# Designing an antibody against a DUF5133 domain-containing protein

A helical methionine sits at the heart of this site on a DUF5133 domain-containing protein, its greasy side chain surrounded by the starting antibody's heavy chain. The light chain meets a proline and an arginine in the loop beyond.

Target sequence: MLGPDPKVVRQLLTRYATLRIAQAERHSPAAARELQDVSDTLCMMMGTPRVHDAIARGDALLARTRPATDRADGGSDLPLAV

Starting antibody Fv: VH: QVQLQESGPGLVKPSETLSLTCTVSGFPVSGGLWHWVRQAPGKGLEWLGVIIRGRITIYNTPFTSRLTISVDTSKNQFSLKLSSVTAADTAVYYCARIVNGALEHWGQGTLVTVSS VL: EIVLTQSPDFQSVTPKEKVTITCRASQSVSDFLHWYQQKPDQSPKLLIKHASTLQSGIPSRFSGSGSGTDFTLTINSLEAEDAATYYCQQVESRPLTFGQGTKLEIK

Modelled complex:
Amino acid sequence: MLGPDPKVVRQLLTRYATLRIAQAERHSPAAARELQDVSDTLCMMMGTPRVHDAIARGDALLARTRPATDRADGGSDLPLAV
Amino acid sequence: QVQLQESGPGLVKPSETLSLTCTVSGFPVSGGLWHWVRQAPGKGLEWLGVIIRGRITIYNTPFTSRLTISVDTSKNQFSLKLSSVTAADTAVYYCARIVNGALEHWGQGTLVTVSS
Amino acid sequence: EIVLTQSPDFQSVTPKEKVTITCRASQSVSDFLHWYQQKPDQSPKLLIKHASTLQSGIPSRFSGSGSGTDFTLTINSLEAEDAATYYCQQVESRPLTFGQGTKLEIK
Repeated sequence: MLGPDPKVVRQLLTRYATLRIAQAERHSPAAARELQDVSDTLCMMMGTPRVHDAIARGDALLARTRPATDRADGGSDLPLAV
Repeated sequence: QVQLQESGPGLVKPSETLSLTCTVSGFPVSGGLWHWVRQAPGKGLEWLGVIIRGRITIYNTPFTSRLTISVDTSKNQFSLKLSSVTAADTAVYYCARIVNGALEHWGQGTLVTVSS
Repeated sequence: EIVLTQSPDFQSVTPKEKVTITCRASQSVSDFLHWYQQKPDQSPKLLIKHASTLQSGIPSRFSGSGSGTDFTLTINSLEAEDAATYYCQQVESRPLTFGQGTKLEIK
């Protein structure tokens, strides 16, 4: 039970960003509730009550943990889908 | 609107496994952060651990070798198993849900006595 | 692990009095501290979150203050139904920890 699963962390960070953009464009009670749930999840998993610190810890984890598919050949340092 | 209710045997013999279930209504167990907290008689509250979105578990350090928290999504329940119990595990056990960082919803609690 | 120490452990109080309960953290928890009320034979009930935010449905005679290491729960005009044990809880870091409790009884 050591360390969060990077795949799960990536999914949560992506969902958080998507919901933040959607809420900035148009407020939705359902999206606001989901944003709070994703925030609580990130905070608990990353061991901090501050969502921005949880995001930073998640980003750091992903930077250290490169998926095999992201090691694909070619001259790009970025994931091709990002 | 979210309601939690603990159930399970009130008496467990030493060295056996304590097993409790929390039945959740008003919210899917697969989508929340579900906690177990206990309170020994005449003592304070002790956080045991959490299961997150039905999958990810985090346990308080003293319990990592003995505690399992799991879910049954078909019954909308989450459960606690605590192995190798002693009299020190006698307590009222609460299930609870975190919302915005605080334990906002609690079950009624169930007393589990560890005795020969 | 962050230890929370409450004062007093026990207080016998008269209705209508102002009651102050303190919680001291062994290291800073910023404002990530919550207060709970537990009446005899009942589960805890959330009163105050994030040091000072009153939970919906809690009477306005309850208030919280403080940040960092020193926190206060205040009951501005005690009612008989407020006889209970009060706990602080920190969520700054894992494990989540509670104070030892403060029991209020009515004289």

Every structure and every shift in binding described here comes from computation, not experiment. Antibody residues are labelled heavy or light and numbered sequentially along each chain, not by an antibody scheme. Each trial modifies the baseline, meaning the best design so far, and its swaps are kept only if the modelled interaction gets stronger.

## Trial 1: Light F32D

Problem: Light F32, in CDR-L1, rests against target P49 and R50. Can aspartate, which might pair with the arginine, replace the ring?

Solution: The modelled interaction gets much weaker, and the antibody cannot be placed reliably. Any charge attraction probably fails to repay the lost packing.

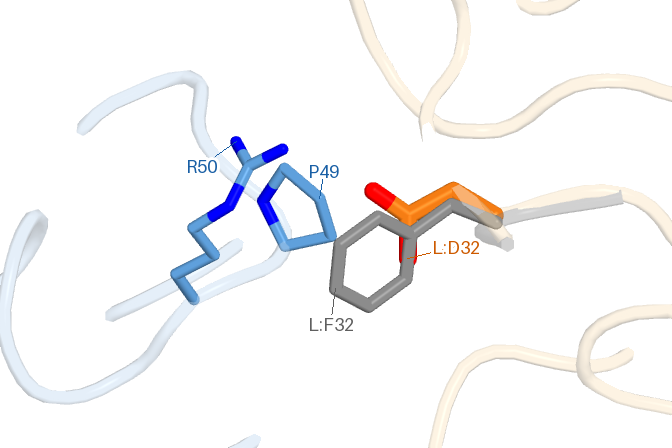
Light F32D overlaid on the baseline pose, with the old side chain gray, the new one orange, and target P49 and R50 blue. Throughout, dashed lines are the polar contacts of just the one model drawn; the text counts only contacts that most of the models share.

## Trial 2: Heavy N100R and light F32L

Problem: Heavy N100, in CDR-H3, touches and hydrogen-bonds to target Q36 and has a backbone hydrogen bond with D40. What if it becomes arginine while light F32, against target P49 and R50, becomes leucine?

Solution: The predicted interaction is far weaker, with no dependable structure. Arginine may crowd the helix, or leucine may cover the loop poorly.

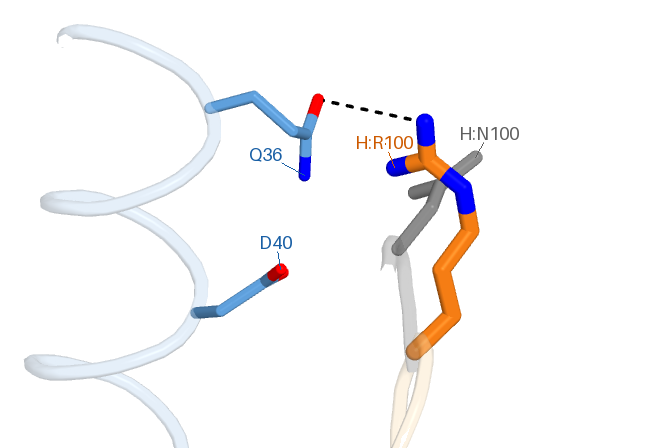
Heavy N100R beside target Q36 and D40.

## Trial 3: Heavy I52H/T57W

Problem: In CDR-H2, heavy I52 lies against target T41 and M44, while heavy T57 has no lasting target contact. How do histidine and tryptophan fare?

Solution: They greatly weaken the modelled interaction and leave the pose uncertain. Histidine may be too polar beside the methionine, though bulky tryptophan could also disturb the antibody loop.

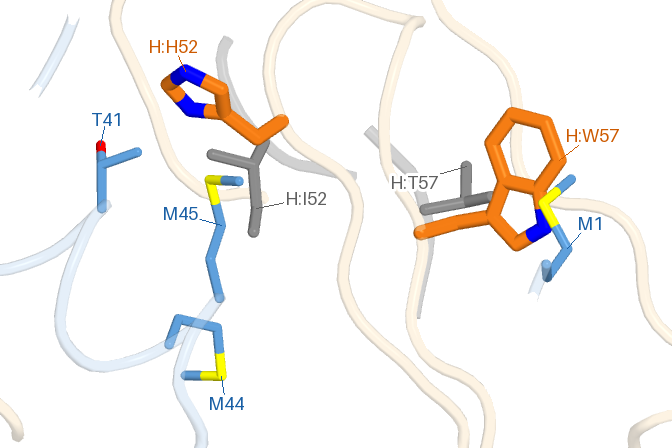
Heavy I52H/T57W overlaid on the baseline pose, with target M1, T41, M44 and M45.

## Trial 4: Heavy I58H/R97V

Problem: Heavy I58, in CDR-H2, presses on target M44, and heavy R97, in CDR-H3, grazes target D37. What do histidine and valine do here?

Solution: The computed interaction becomes much weaker, and the new contacts cannot be trusted. Either a less greasy neighbour for M44 or the loss of positive charge near D37 could be responsible.

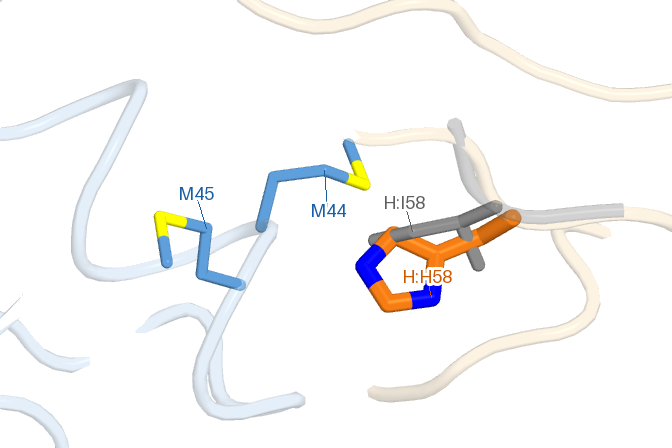
Heavy I58H overlaid on the baseline pose, with target M44 and M45.

## Trial 5: Light V91D

Problem: Light V91, in CDR-L3, only brushes target P49. What does an aspartate change?

Solution: The modelled interaction weakens sharply, with no settled pose. A carboxylate is costly to shield from water, and proline offers it no hydrogen bond in return, which may explain the loss.

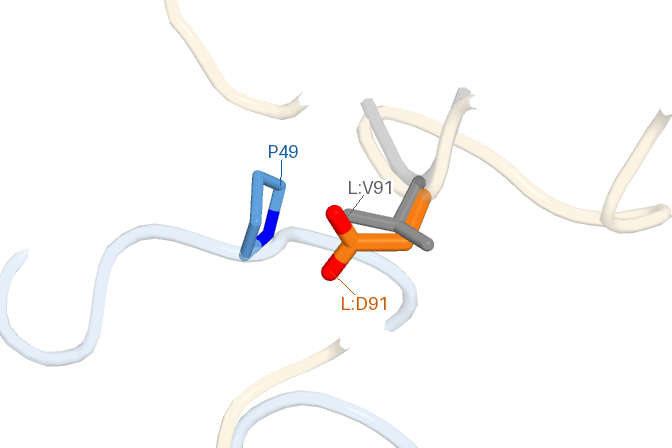
Light V91D overlaid on the baseline pose, with target P49.

## Trial 6: Heavy L33K and light F32Y

Problem: Heavy L33, in CDR-H1, spans target D40, T41 and M44. What if it becomes lysine while light F32, against target P49 and R50, gains a hydroxyl?

Solution: The result is a far weaker predicted interaction of uncertain geometry. Lysine could in principle pair with D40, but may instead bury its charge beside M44. Tyrosine's share is unknown.

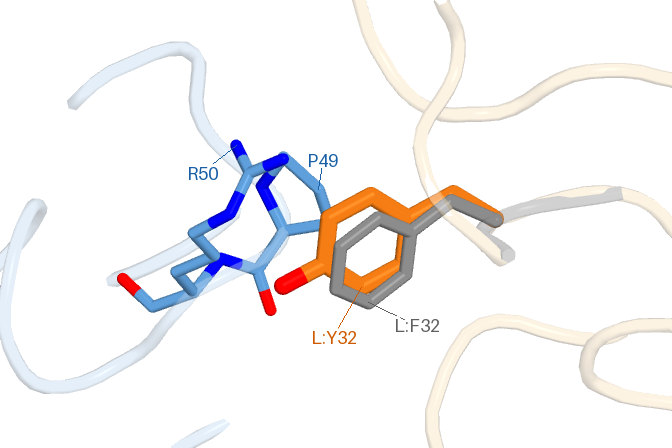
Light F32Y overlaid on the baseline pose, with target P49 and R50.

## Trial 7: Heavy I58K and light E92Y

Problem: Heavy I58 touches target M44, and light E92, in CDR-L3, forms a salt bridge with target R50. How do lysine and tyrosine compare?

Solution: The modelled interaction gets much weaker, and no clear arrangement emerges. Adding charge beside M44 and removing the acidic partner of R50 are both plausible costs.

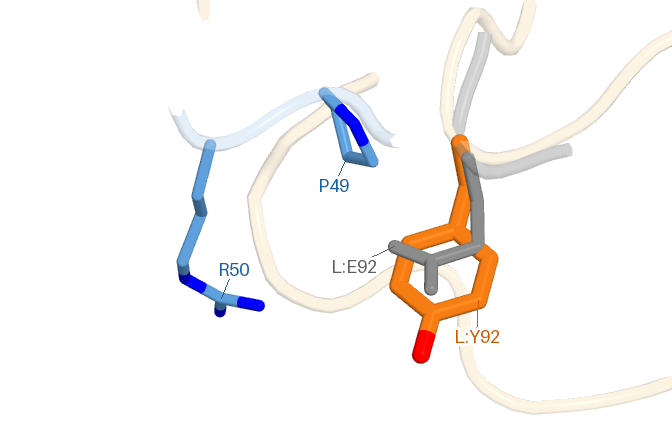
Light E92Y beside target P49 and R50.

## Trial 8: Light F32V

Problem: Light F32 covers target P49 and R50. Can a smaller hydrophobic residue, valine, do the same job?

Solution: Valine leaves the predicted interaction far weaker and the pose unresolved. Being greasy seems insufficient here, perhaps because a short branch lacks the ring's reach.

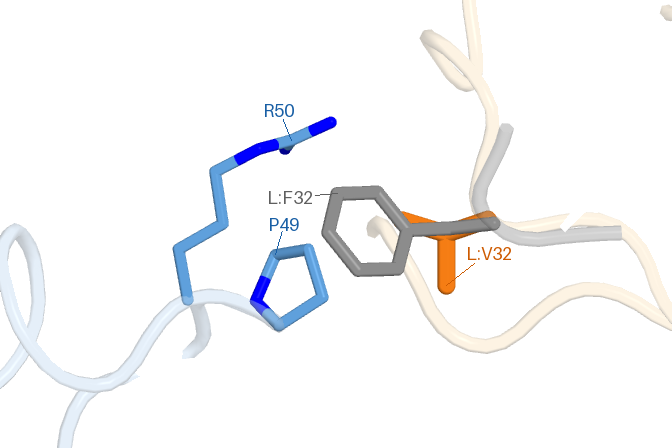
Light F32V beside target P49 and R50.

## Trial 9: Light R94K

Problem: Light R94, in CDR-L3, skims target M44, M45 and G47. Is lysine, with the same charge, interchangeable with it?

Solution: The modelled interaction gets weaker, without a reliable view of lysine's contacts. Arginine's flat tip, rich in hydrogen-bond donors, may offer something beyond charge.

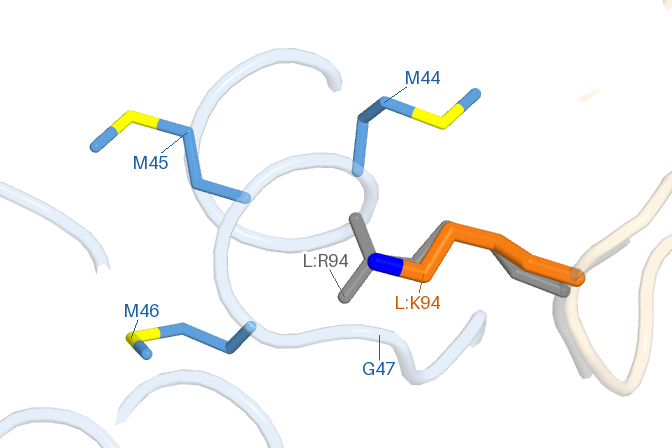
Light R94K beside target M44, M45, M46 and G47.

## Trial 10: Heavy L33V/I58M

Problem: Heavy L33 meets target D40, T41 and M44, and heavy I58 also meets M44. What if both change shape but stay hydrophobic?

Solution: The computed interaction weakens, and the placement is doubtful. Valine may fall short of the helix, or flexible methionine may fit less snugly than isoleucine.

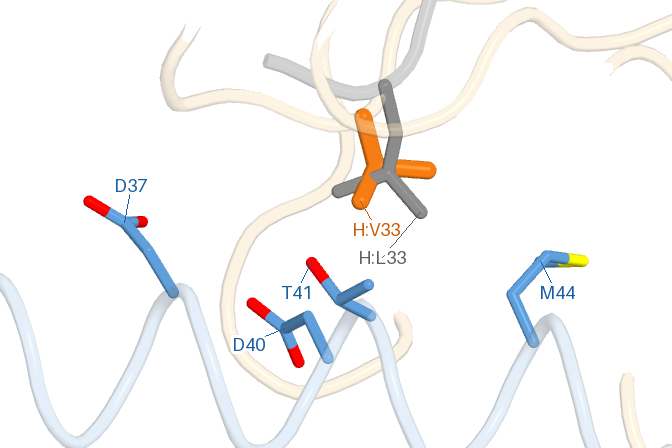
Heavy L33V beside target D37, D40, T41 and M44.

## Trial 11: Light R94L

Problem: Light R94 makes glancing contact with target M44, M45 and G47. Does leucine suit these mostly nonpolar neighbours?

Solution: The modelled interaction is much weaker, with no convincing pose. Since lysine costs less, both positive charge and arginine's particular shape may matter.

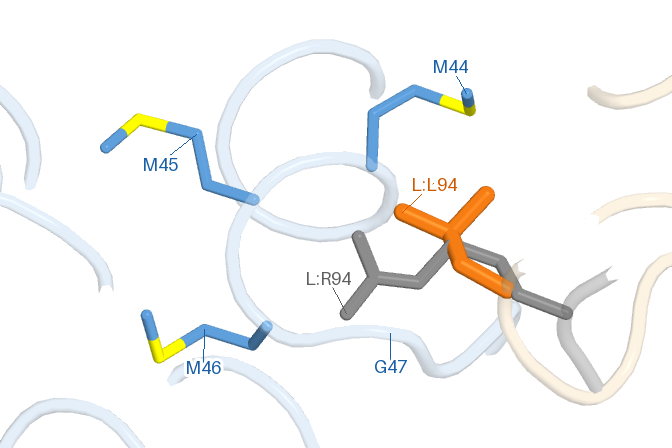
Light R94L beside target M44, M45, M46 and G47.

## Trial 12: Light F32L

Problem: Light F32 lies against target P49 and R50. How does leucine fare without the heavy-chain swap that accompanies it in trial 2?

Solution: Alone, it still makes the predicted interaction far weaker and the pose unreliable. Together with aspartate and valine, this suggests that the target loop favors a broad, flat ring.

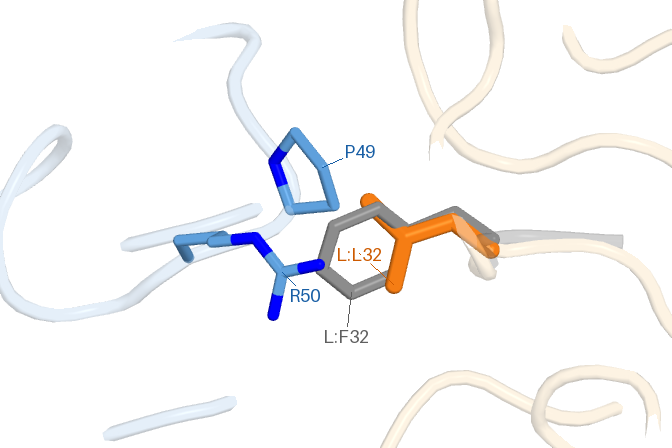
Light F32L beside target P49 and R50.

## Trial 13: Light F32W/V91Y

Problem: Light F32 contacts target P49 and R50, while light V91 just reaches P49. What happens with larger aromatic residues at both positions?

Solution: The modelled interaction weakens greatly, leaving the contacts undetermined. Either ring, or the pair, may overfill the space around P49. The starting design remains the baseline.

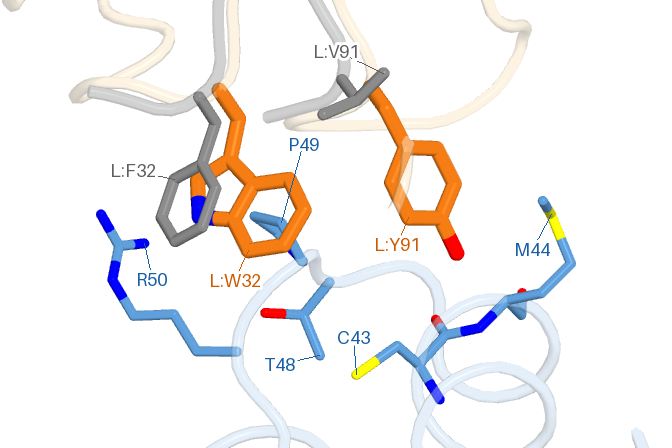
Light F32W/V91Y beside target C43, M44, T48, P49 and R50.

## Trial 14: Heavy I52L/N100D

Problem: Heavy I52 touches target T41 and M44, and heavy N100 hydrogen-bonds with target Q36 and, through a backbone bond, D40. What comes of moving a branch and turning an amide into an acid?

Solution: The modelled interaction gets stronger, and both swaps enter the baseline. Heavy L52 keeps the same partners, while heavy I56 picks up target V8. Heavy D100 still touches Q36 and retains the backbone bond, but loses the Q36 hydrogen bond and brings a like charge near D40. Leucine may fit better, though these contacts do not clearly explain the gain.

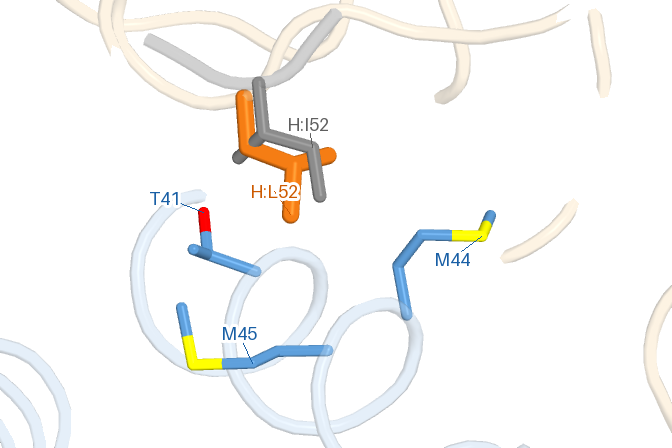
Heavy I52L beside target T41, M44 and M45.

## Trial 15: Heavy G31F and light E92L

Problem: Heavy G31, in CDR-H1, grazes target D37, and light E92 now leans on target P49. What does more hydrophobic surface at both positions do?

Solution: The predicted interaction is weaker, so neither swap stays. Heavy F31 finds no consistent partner, light L92 still touches P49, and heavy R53 gains contact with target L12. An exposed ring or the loss of negative charge near target R50 may outweigh that addition.

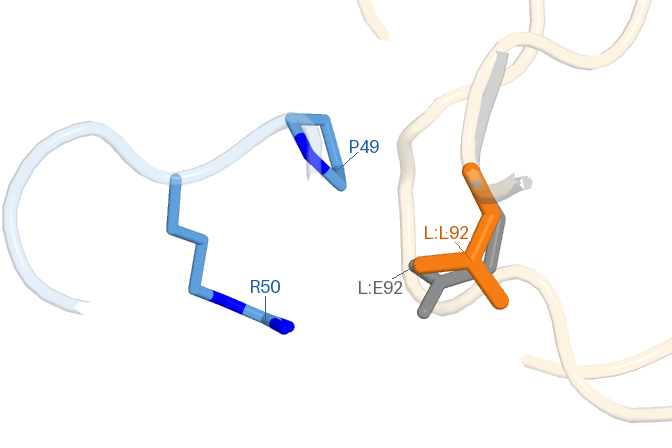
Light E92L beside target P49 and R50.

## Trial 16: Heavy G101N

Problem: Heavy G101, in CDR-H3, makes a backbone hydrogen bond to target D40. What happens when it acquires an amide side chain?

Solution: The computed interaction strengthens, and the swap joins the baseline. Heavy N101 rests against target P49 and hydrogen-bonds to its backbone. As the only swap, it earns the credit, probably by reaching a carbonyl that glycine cannot.

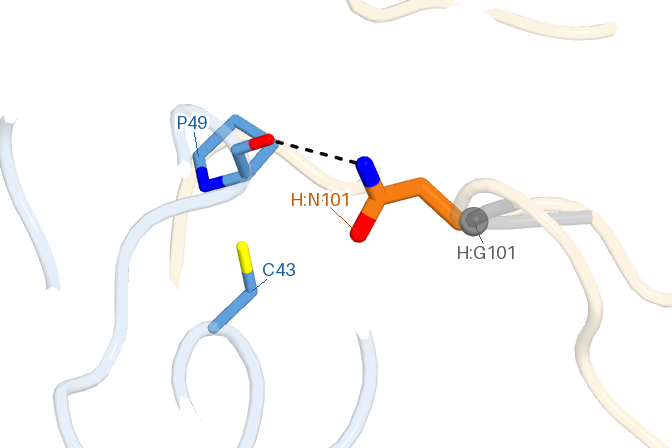
Heavy G101N beside target C43 and P49.

## Trial 17: Heavy I58Y/I98T

Problem: Heavy I58 sits against target M44, while heavy I98, in CDR-H3, only brushes target D40 and M44. How do tyrosine and threonine fare?

Solution: The modelled interaction gets stronger, and both are kept. Heavy Y58 spans target M44 and M45, heavy T98 settles against target D40, and heavy L52 now reaches M45 too. A broad ring may cover the methionines better, and a small polar residue may suit the aspartate, but their contributions cannot be separated.

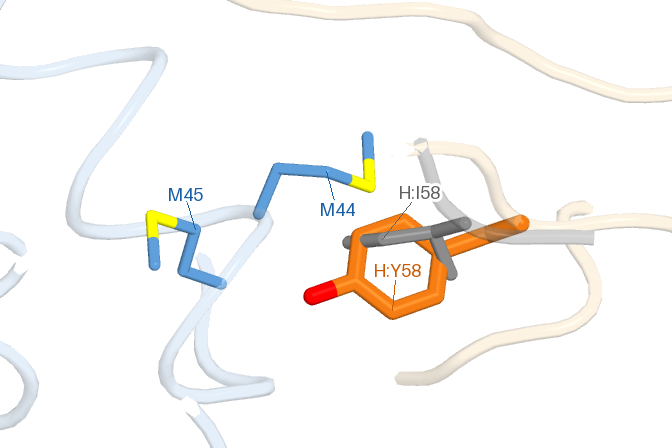
Heavy I58Y beside target M44 and M45.

## What this target wants

The best design carries heavy I52L/I58Y/I98T/N100D/G101N with the original light chain, and its modelled interaction is much stronger than the starting design's.

Final sequence: VH: QVQLQESGPGLVKPSETLSLTCTVSGFPVSGGLWHWVRQAPGKGLEWLGVILRGRITYYNTPFTSRLTISVDTSKNQFSLKLSSVTAADTAVYYCARTVDNALEHWGQGTLVTVSS VL: EIVLTQSPDFQSVTPKEKVTITCRASQSVSDFLHWYQQKPDQSPKLLIKHASTLQSGIPSRFSGSGSGTDFTLTINSLEAEDAATYYCQQVESRPLTFGQGTKLEIK

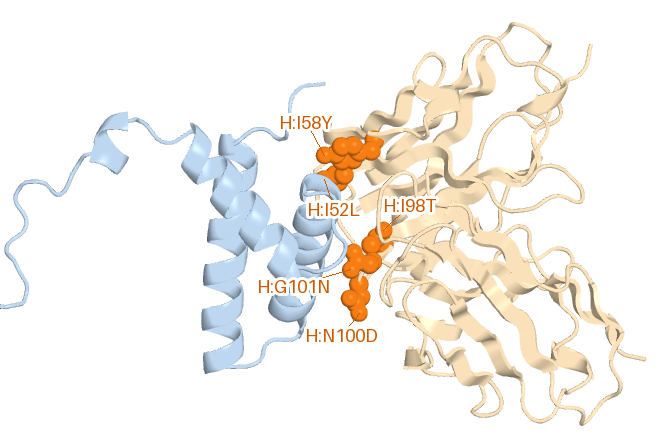
The whole final complex, with the target pale blue, the antibody pale orange, and side chains that differ from the start as orange spheres.

The predictions favor a largely hydrophobic cradle around target T41, M44 and M45, built from heavy L33, V50, L52, I56 and Y58. Shape seems to matter here, since even a conservative pair of swaps weakens the modelled interaction.

Along target Q36, D40 and P49, they favor compact polar residues in CDR-H3. Heavy N101 has the clearest support, linking D40 and the P49 backbone by hydrogen bonds in the final model. Heavy T98 and D100, like heavy L52 and Y58, are supported only as parts of paired swaps.

On the light chain, they favor phenylalanine at 32, against target P49 and R50, and arginine at 94, which in the final model touches target M44 and hydrogen-bonds to its backbone. They argue against smaller nonaromatic residues at light 32, aspartate at light 91, and lysine or leucine at light 94. Less directly, they discourage lysine or histidine in the methionine cradle and added aromatic bulk at light 32 and 91 together.